How can a nanobody cover exposed hydrophobic side chains without burying the acidic groups beside them unpaired? That was the problem at this site on a DUF4314 domain-containing protein, where methionine, leucine and isoleucine lay among aspartates on a surface built largely from loops. All structures here were predicted, and every statement about binding was inferred from them, not measured.

Target sequence: MRFPNKEMLEFLRREYPSGTRVILVRMDDPQAPPLGTKGTVTGVDDMGSILVDWDNGSHLNVIHGVDVVQKLNKKAK

Starting nanobody: QLQLVESGGGLVQAGGSMRLSCAASRNIASYVVGWHRQAPGKQRELVAKIFLTITNYADSVKGRFTISRDNTKNTVYLQMNSLKVEDTAVYYCAASDRESGRLYWGQGTQVTVSS

Numbering runs sequentially along each chain, not by an antibody scheme, and residues belong to the binder unless assigned to the target. Each step was made from the incumbent, the best design so far, and compared with it.

The first step was Glu99→Leu in CDR3, where the glutamate hydrogen-bonded to target Gln31 and rested against target Leu60. Computed binding was essentially unchanged, and the starting design remained the incumbent. Leucine lay against both target residues, so added packing may have offset the lost hydrogen bond.

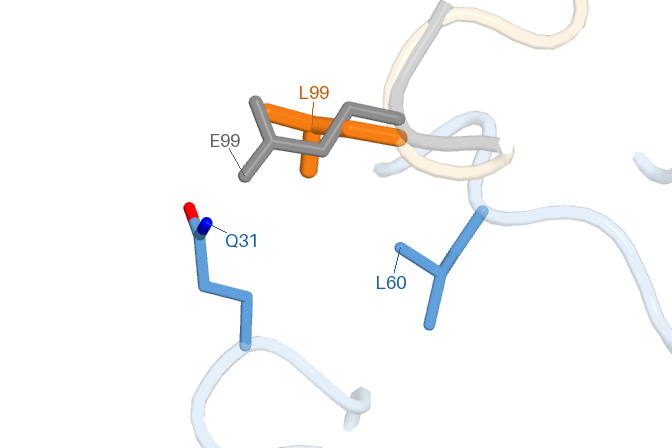
Glu99→Leu beside target Gln31 and Leu60, with the old side chain in gray, the new one in orange and target residues in blue. Here and below, any dashes link polar atoms that lie close in one sampled model; the discussion ignores those that don't recur across predictions.

Ser96→Arg replaced a CDR3 serine that hydrogen-bonded to target Asn61. Predicted affinity was far lower. No reliable pose emerged, plausibly because the long, charged arginine could not fit the space a serine had occupied.

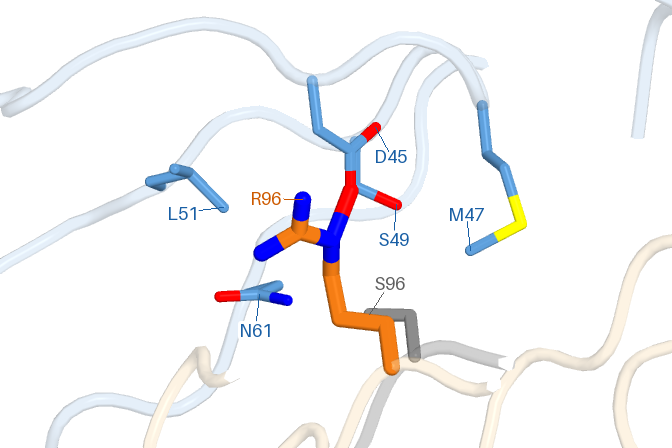
Ser96→Arg among target Asp45, Met47, Ser49, Leu51 and Asn61.

Gly34→Leu in CDR1 was paired with Glu99→Ile. The glycine grazed target Met47, while the glutamate met target Gln31 and Leu60. Computed binding went down sharply, and the nanobody could not be placed with confidence. Since position 99 had tolerated leucine, crowding at position 34 was the likelier cause, though neither substitution was tested alone.

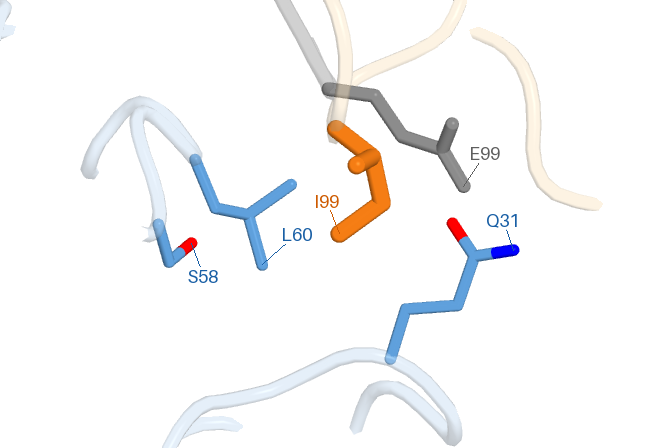
Glu99→Ile near target Gln31, Ser58 and Leu60.

Val33→Thr altered a CDR1 residue in only marginal contact with target Met47. The variant was predicted to bind better and became the incumbent. Threonine hardly touched the methionine either, but the pose shifted. His36 gained a hydrogen bond to the backbone of target Asp46, Ser96 gained one to target Asp45, and Ala94 settled against target Met47, while some packing on target Phe3 and Pro4 was lost. Exchanging a methyl for a hydroxyl therefore seemed to act indirectly, through the seating of the nanobody.

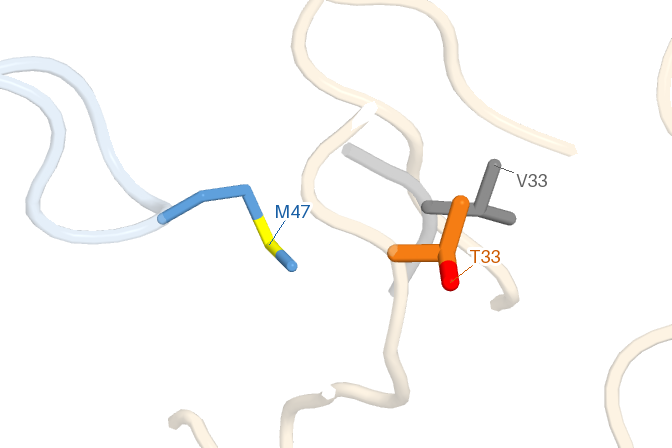
Val33→Thr next to target Met47.

In CDR2, Phe51→Glu replaced a ring that lay against target Ile63 and Val66. Predicted affinity was much lower, with no dependable model of the complex. A carboxylate is costly to strip of water, and these aliphatic neighbours probably offered nothing in return.

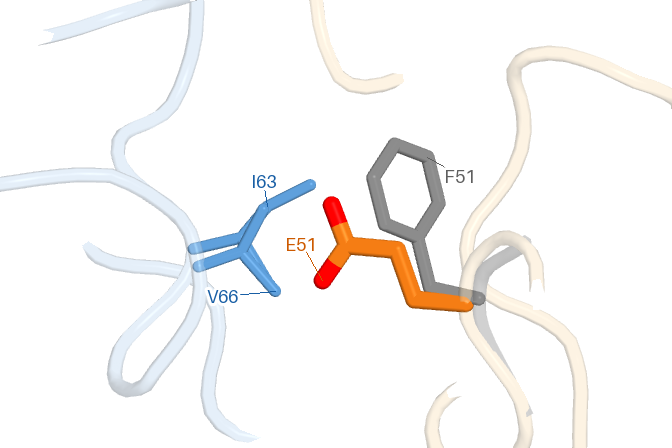
Phe51→Glu, laid onto the incumbent's pose, with target Ile63 and Val66.

The next step combined Lys49→Phe, Arg98→Tyr and Gly101→Ile. Lys49 lay along target Met47 and hydrogen-bonded to its backbone. Arg98 formed salt bridges with target Asp29 and Asp67, paired backbones with target Asn61, and touched target Met27 and Ile63. Gly101 brushed target Leu51 and Asn61. The combination was predicted to destabilize the complex severely, and its pose was uncertain. Losing the salt bridges was a plausible cause, but so were the lost lysine hydrogen bond and the bulk added at the glycine.

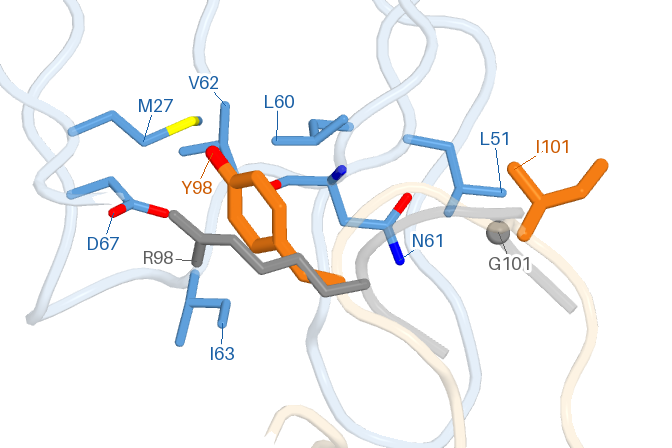
Arg98→Tyr and Gly101→Ile, laid onto the incumbent's pose, with target residues including Met27, Leu51, Asn61, Ile63 and Asp67.

Ile54→Leu came with Glu99→Asp. The isoleucine touched target Val66, and the glutamate, still at target Gln31 and Leu60, now sat near the like charge of target Asp29. Computed binding stayed about level, and neither substitution was kept. Leu54 preserved the valine contact, while Asp99 lost the leucine contact but retained both the hydrogen bond and the acidic neighbour. The chemistry had apparently changed too little to matter.

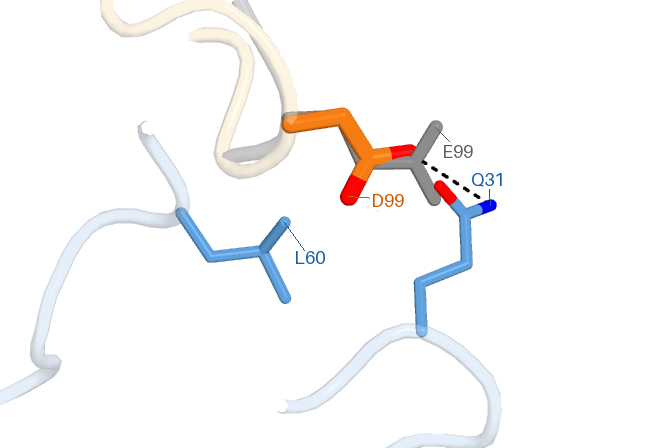
Glu99→Asp beside target Gln31 and Leu60.

Asp97→Leu changed a CDR3 residue that hydrogen-bonded to target Asn61 through its own backbone. The variant was predicted to bind far worse. That bond survived, but His36 no longer packed against target Asp46, and target Met47 lost Ala94 while gaining Leu103. These rearrangements did not readily explain so large a drop.

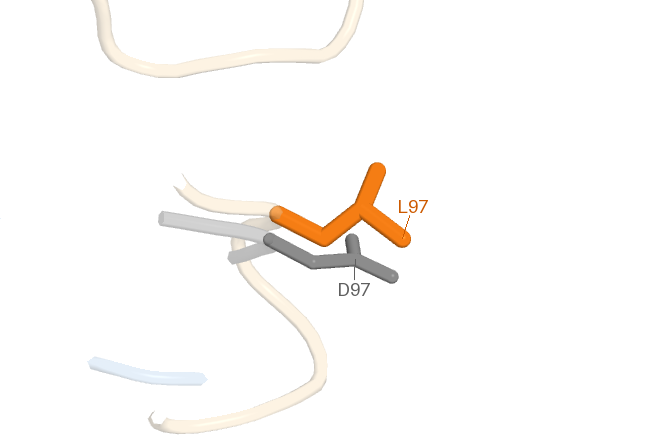
Asp97→Leu, with no target residue close enough to be drawn.

Val32→Glu replaced a CDR1 side chain nestled against target Met47 and Ile63. Computed binding went down steeply, and no trustworthy pose was found. As at position 51, the likely problem was a charge pressed against a nonpolar patch.

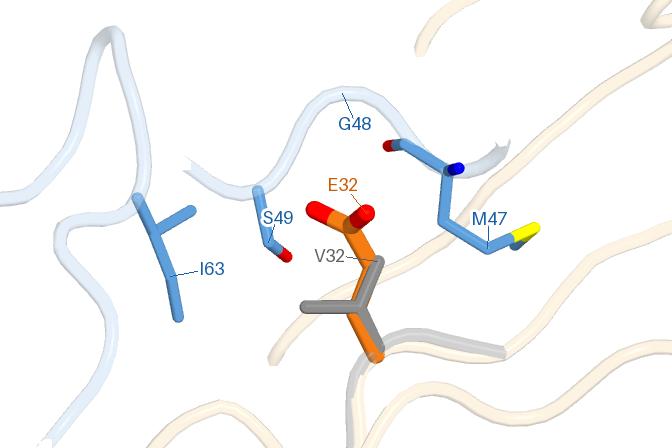
Val32→Glu, laid onto the incumbent's pose, with target Met47, Gly48, Ser49 and Ile63.

Leu103→Trp enlarged a CDR3 residue that leaned on target Asp46. Predicted affinity was far lower. The binding geometry was left unresolved, suggesting that the rigid indole needed more room than the position allowed.

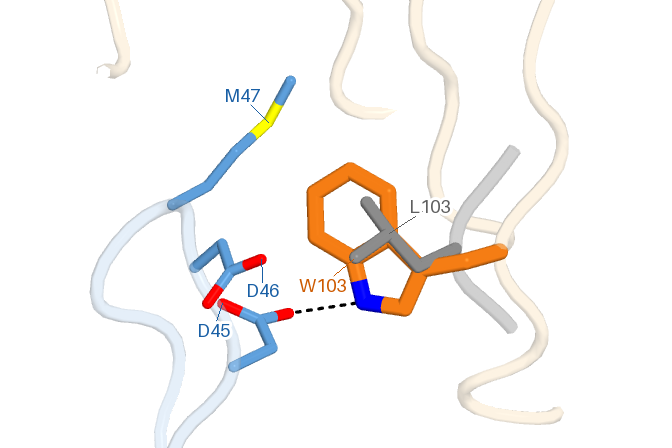
Leu103→Trp near target Asp45, Asp46 and Met47.

Asn56→Asp in CDR2 and Ser100→Thr in CDR3 changed residues with no consistent target contact in the incumbent. Predicted affinity was about the same, and the pair was not carried forward. Asp56 just reached target Asn5 and Thr100 skimmed target His59, contacts probably too slight to count. Elsewhere, Ile54 left target Val66, and Lys62 approached the like charge of target Arg2.

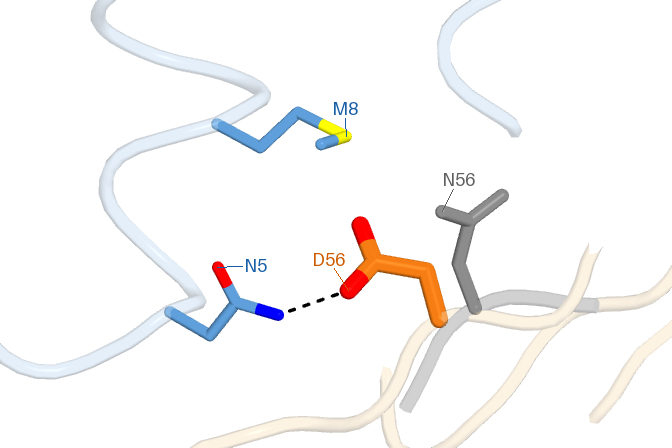
Asn56→Asp near target Asn5 and Met8.

Ser96→Leu replaced the serine that now hydrogen-bonded to target Asp45 and touched target Met47. It was predicted to destabilize the complex greatly, leaving no credible pose. With a charged and a nonpolar replacement both faring badly, the position appeared to need serine's small size, its hydroxyl, or both.

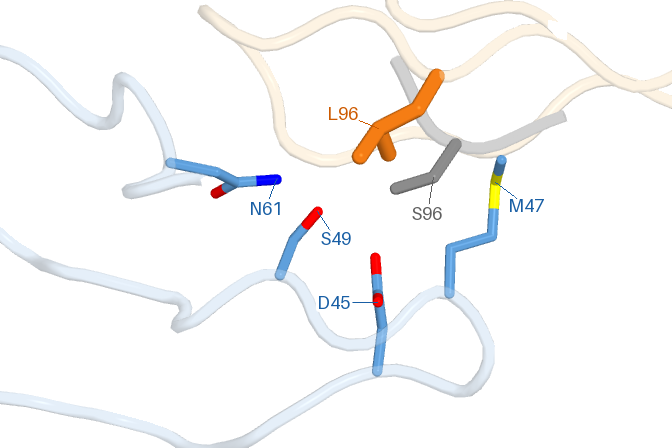
Ser96→Leu among target Asp45, Met47, Ser49 and Asn61.

Ile54→Ser, Glu99→Tyr and Ser100→Asn were made together. Ile54 rested on target Val66, Glu99 met target Gln31 and Leu60 close to target Asp29, and Ser100 had no regular partner. Computed binding went up, and this variant became the incumbent. Tyr99 hydrogen-bonded to target Asp29 and lay against it and target Gln31 and Leu60. Ser54 scarcely reached the valine, Asn100 found no stable contact, and Lys49 and Asn56 picked up target Met8. Turning charge repulsion into a hydrogen bond was an attractive explanation, although the tyrosine's contribution was not isolated.

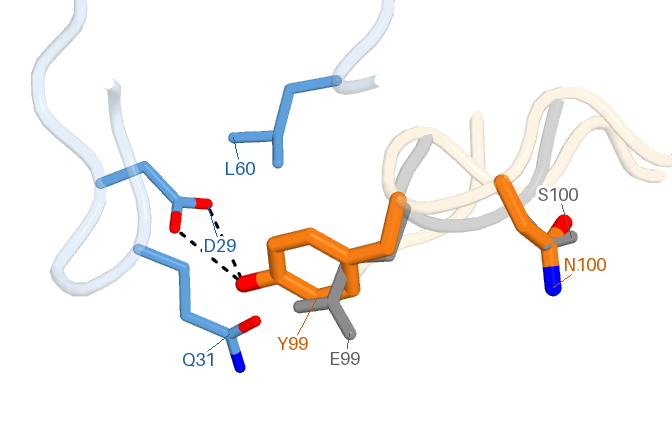
Glu99→Tyr and Ser100→Asn with target Asp29, Gln31 and Leu60.

Asn56→Phe and Asp97→Tyr followed. The asparagine touched target Met8, and the aspartate's backbone bonded to target Asn61. Predicted affinity was higher, and both substitutions entered the incumbent. The new residues kept those same contacts, while Leu46 lost target Met47. An aromatic ring may have suited target Met8 better than an amide did, but the credit could not be divided. The acceptance of Tyr97 also suggested that lost charge alone had not caused the earlier drop with leucine.

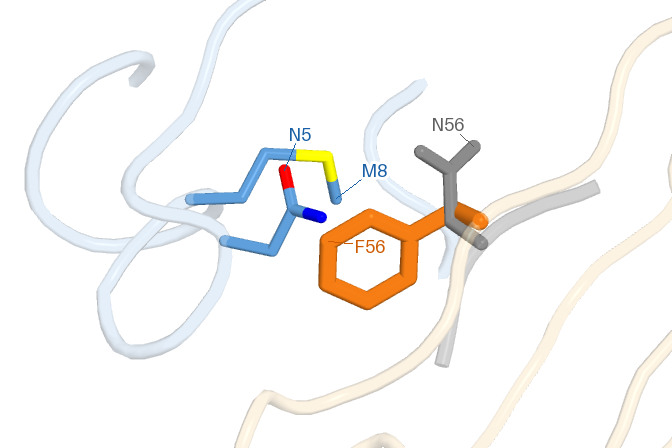
Asn56→Phe near target Asn5 and Met8.

Val32→Ala and Phe51→Leu made two nonpolar side chains smaller. Both had touched target Ile63, with the valine also on target Met47 and the phenylalanine on target Val66. The variant was predicted to bind much worse. Ala32 only grazed the methionine, Leu51 kept just the isoleucine, and framework packing on target Asp46 and Leu9 loosened. Hydrophobic character seemed insufficient without the volume to cover this patch.

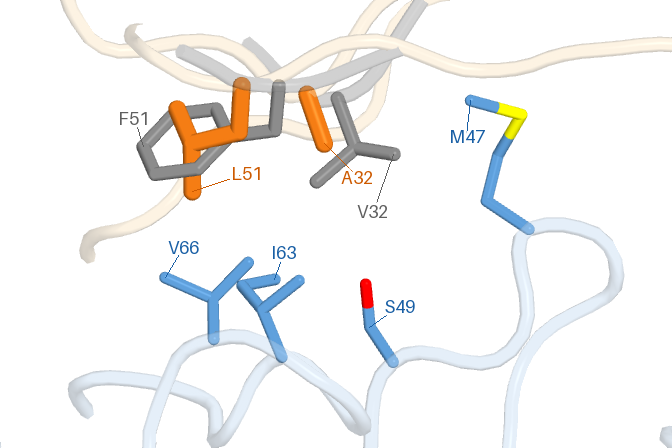
Val32→Ala and Phe51→Leu with target Met47, Ser49, Ile63 and Val66.

Thr33→Val, Tyr97→Asp and Tyr99→Glu restored three starting residues. Thr33 lay at the edge of target Met47, Tyr97 held the backbone bond to target Asn61, and Tyr99 engaged target Asp29, Gln31 and Leu60. Computed binding went down by a wide margin. Contacts at 33 and 97 were unchanged, but Glu99 retained only the leucine, and Leu46, Ala94 and Trp105 came away from target Leu9, Met47 and Asp46, respectively. At least one of the replaced residues evidently mattered, perhaps by steadying the wider interface.

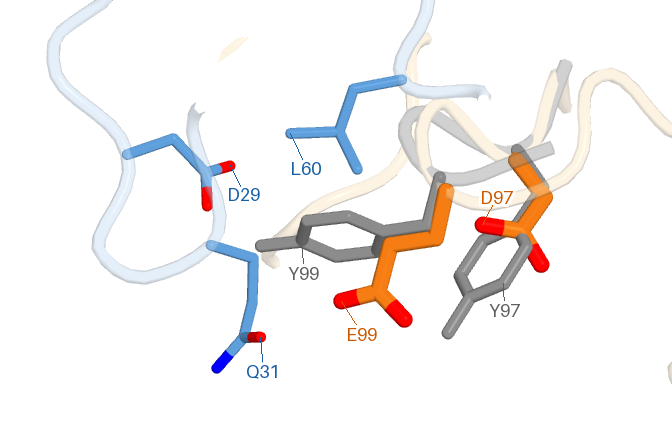
Tyr99→Glu and Tyr97→Asp with target Asp29, Gln31 and Leu60.

Asn100→Thr was combined with Arg102→Pro. The asparagine by now lightly touched target His59 and Asn61, and the arginine had no persistent target contact. Predicted affinity was far lower, and no convincing pose was obtained. Because threonine at 100 had been tolerated in an earlier pair, suspicion fell on proline, which restricts the backbone and may have distorted CDR3.

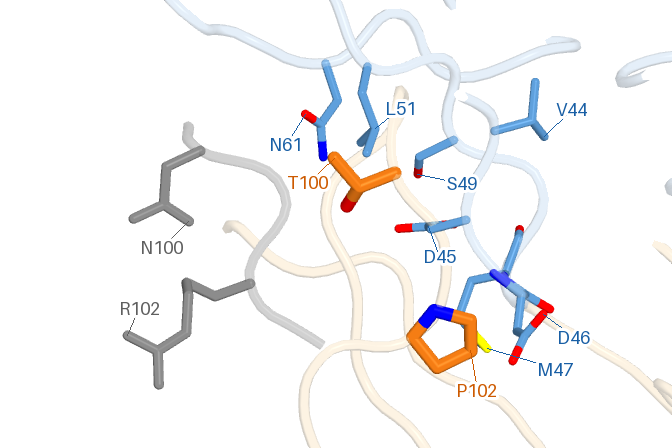
Asn100→Thr and Arg102→Pro, laid onto the incumbent's pose, with target residues including Asp45, Asp46, Met47 and Asn61.

Phe51→Arg and Arg98→Leu replaced the ring on target Ile63 and Val66 and the arginine bridging target Asp29 and Asp67. The pair was predicted to destabilize the complex strongly, and the nanobody had no well-defined placement. Charge had been put at a nonpolar patch and removed from an acidic one, and either mismatch might have sufficed.

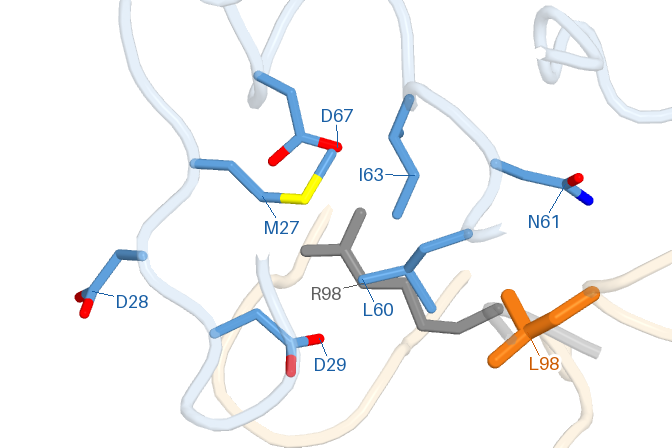
Arg98→Leu among target residues including Met27, Asp29, Asn61, Ile63 and Asp67.

The best design overall carried Val33→Thr, Ile54→Ser, Asn56→Phe, Asp97→Tyr, Glu99→Tyr and Ser100→Asn. It was predicted to bind far better than the start, with a confidently modelled interface.

Its sequence: QLQLVESGGGLVQAGGSMRLSCAASRNIASYVTGWHRQAPGKQRELVAKIFLTSTFYADSVKGRFTISRDNTKNTVYLQMNSLKVEDTAVYYCAASYRYNGRLYWGQGTQVTVSS

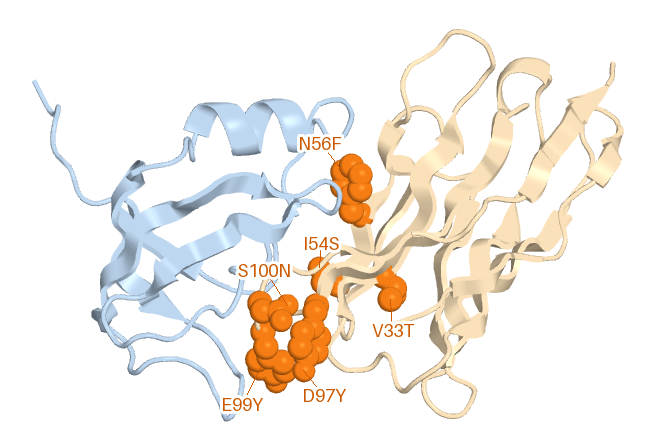
The whole final complex, with the target in pale blue, the binder in pale orange and side chains that differ from the start as orange spheres.

Taken together, the predictions favored full nonpolar coverage of target Met47, Ile63 and Val66, supplied by Val32 and Phe51. Around that patch they favored well-placed polar partners: Lys49 and His36 for the backbone of target Met47 and Asp46, a small Ser96 for target Asp45, and Arg98 for target Asp29 and Asp67, with the CDR3 backbone bonded to target Asn61. Threonine at 33 was the only substitution shown to raise predicted affinity by itself. Tyr99 beside target Asp29, Phe56 on target Met8 and Tyr97 were favored in combinations, while positions 54 and 100 accepted several side chains.

The predictions disfavored acidic residues at 32 or 51, shrinking both together, large residues at 96, leucine at 97 and tryptophan at 103. With less certainty, because the substitutions came in groups, they also argued against replacing Lys49 or Arg98, adding bulk at Gly34 or Gly101, and placing proline at 102.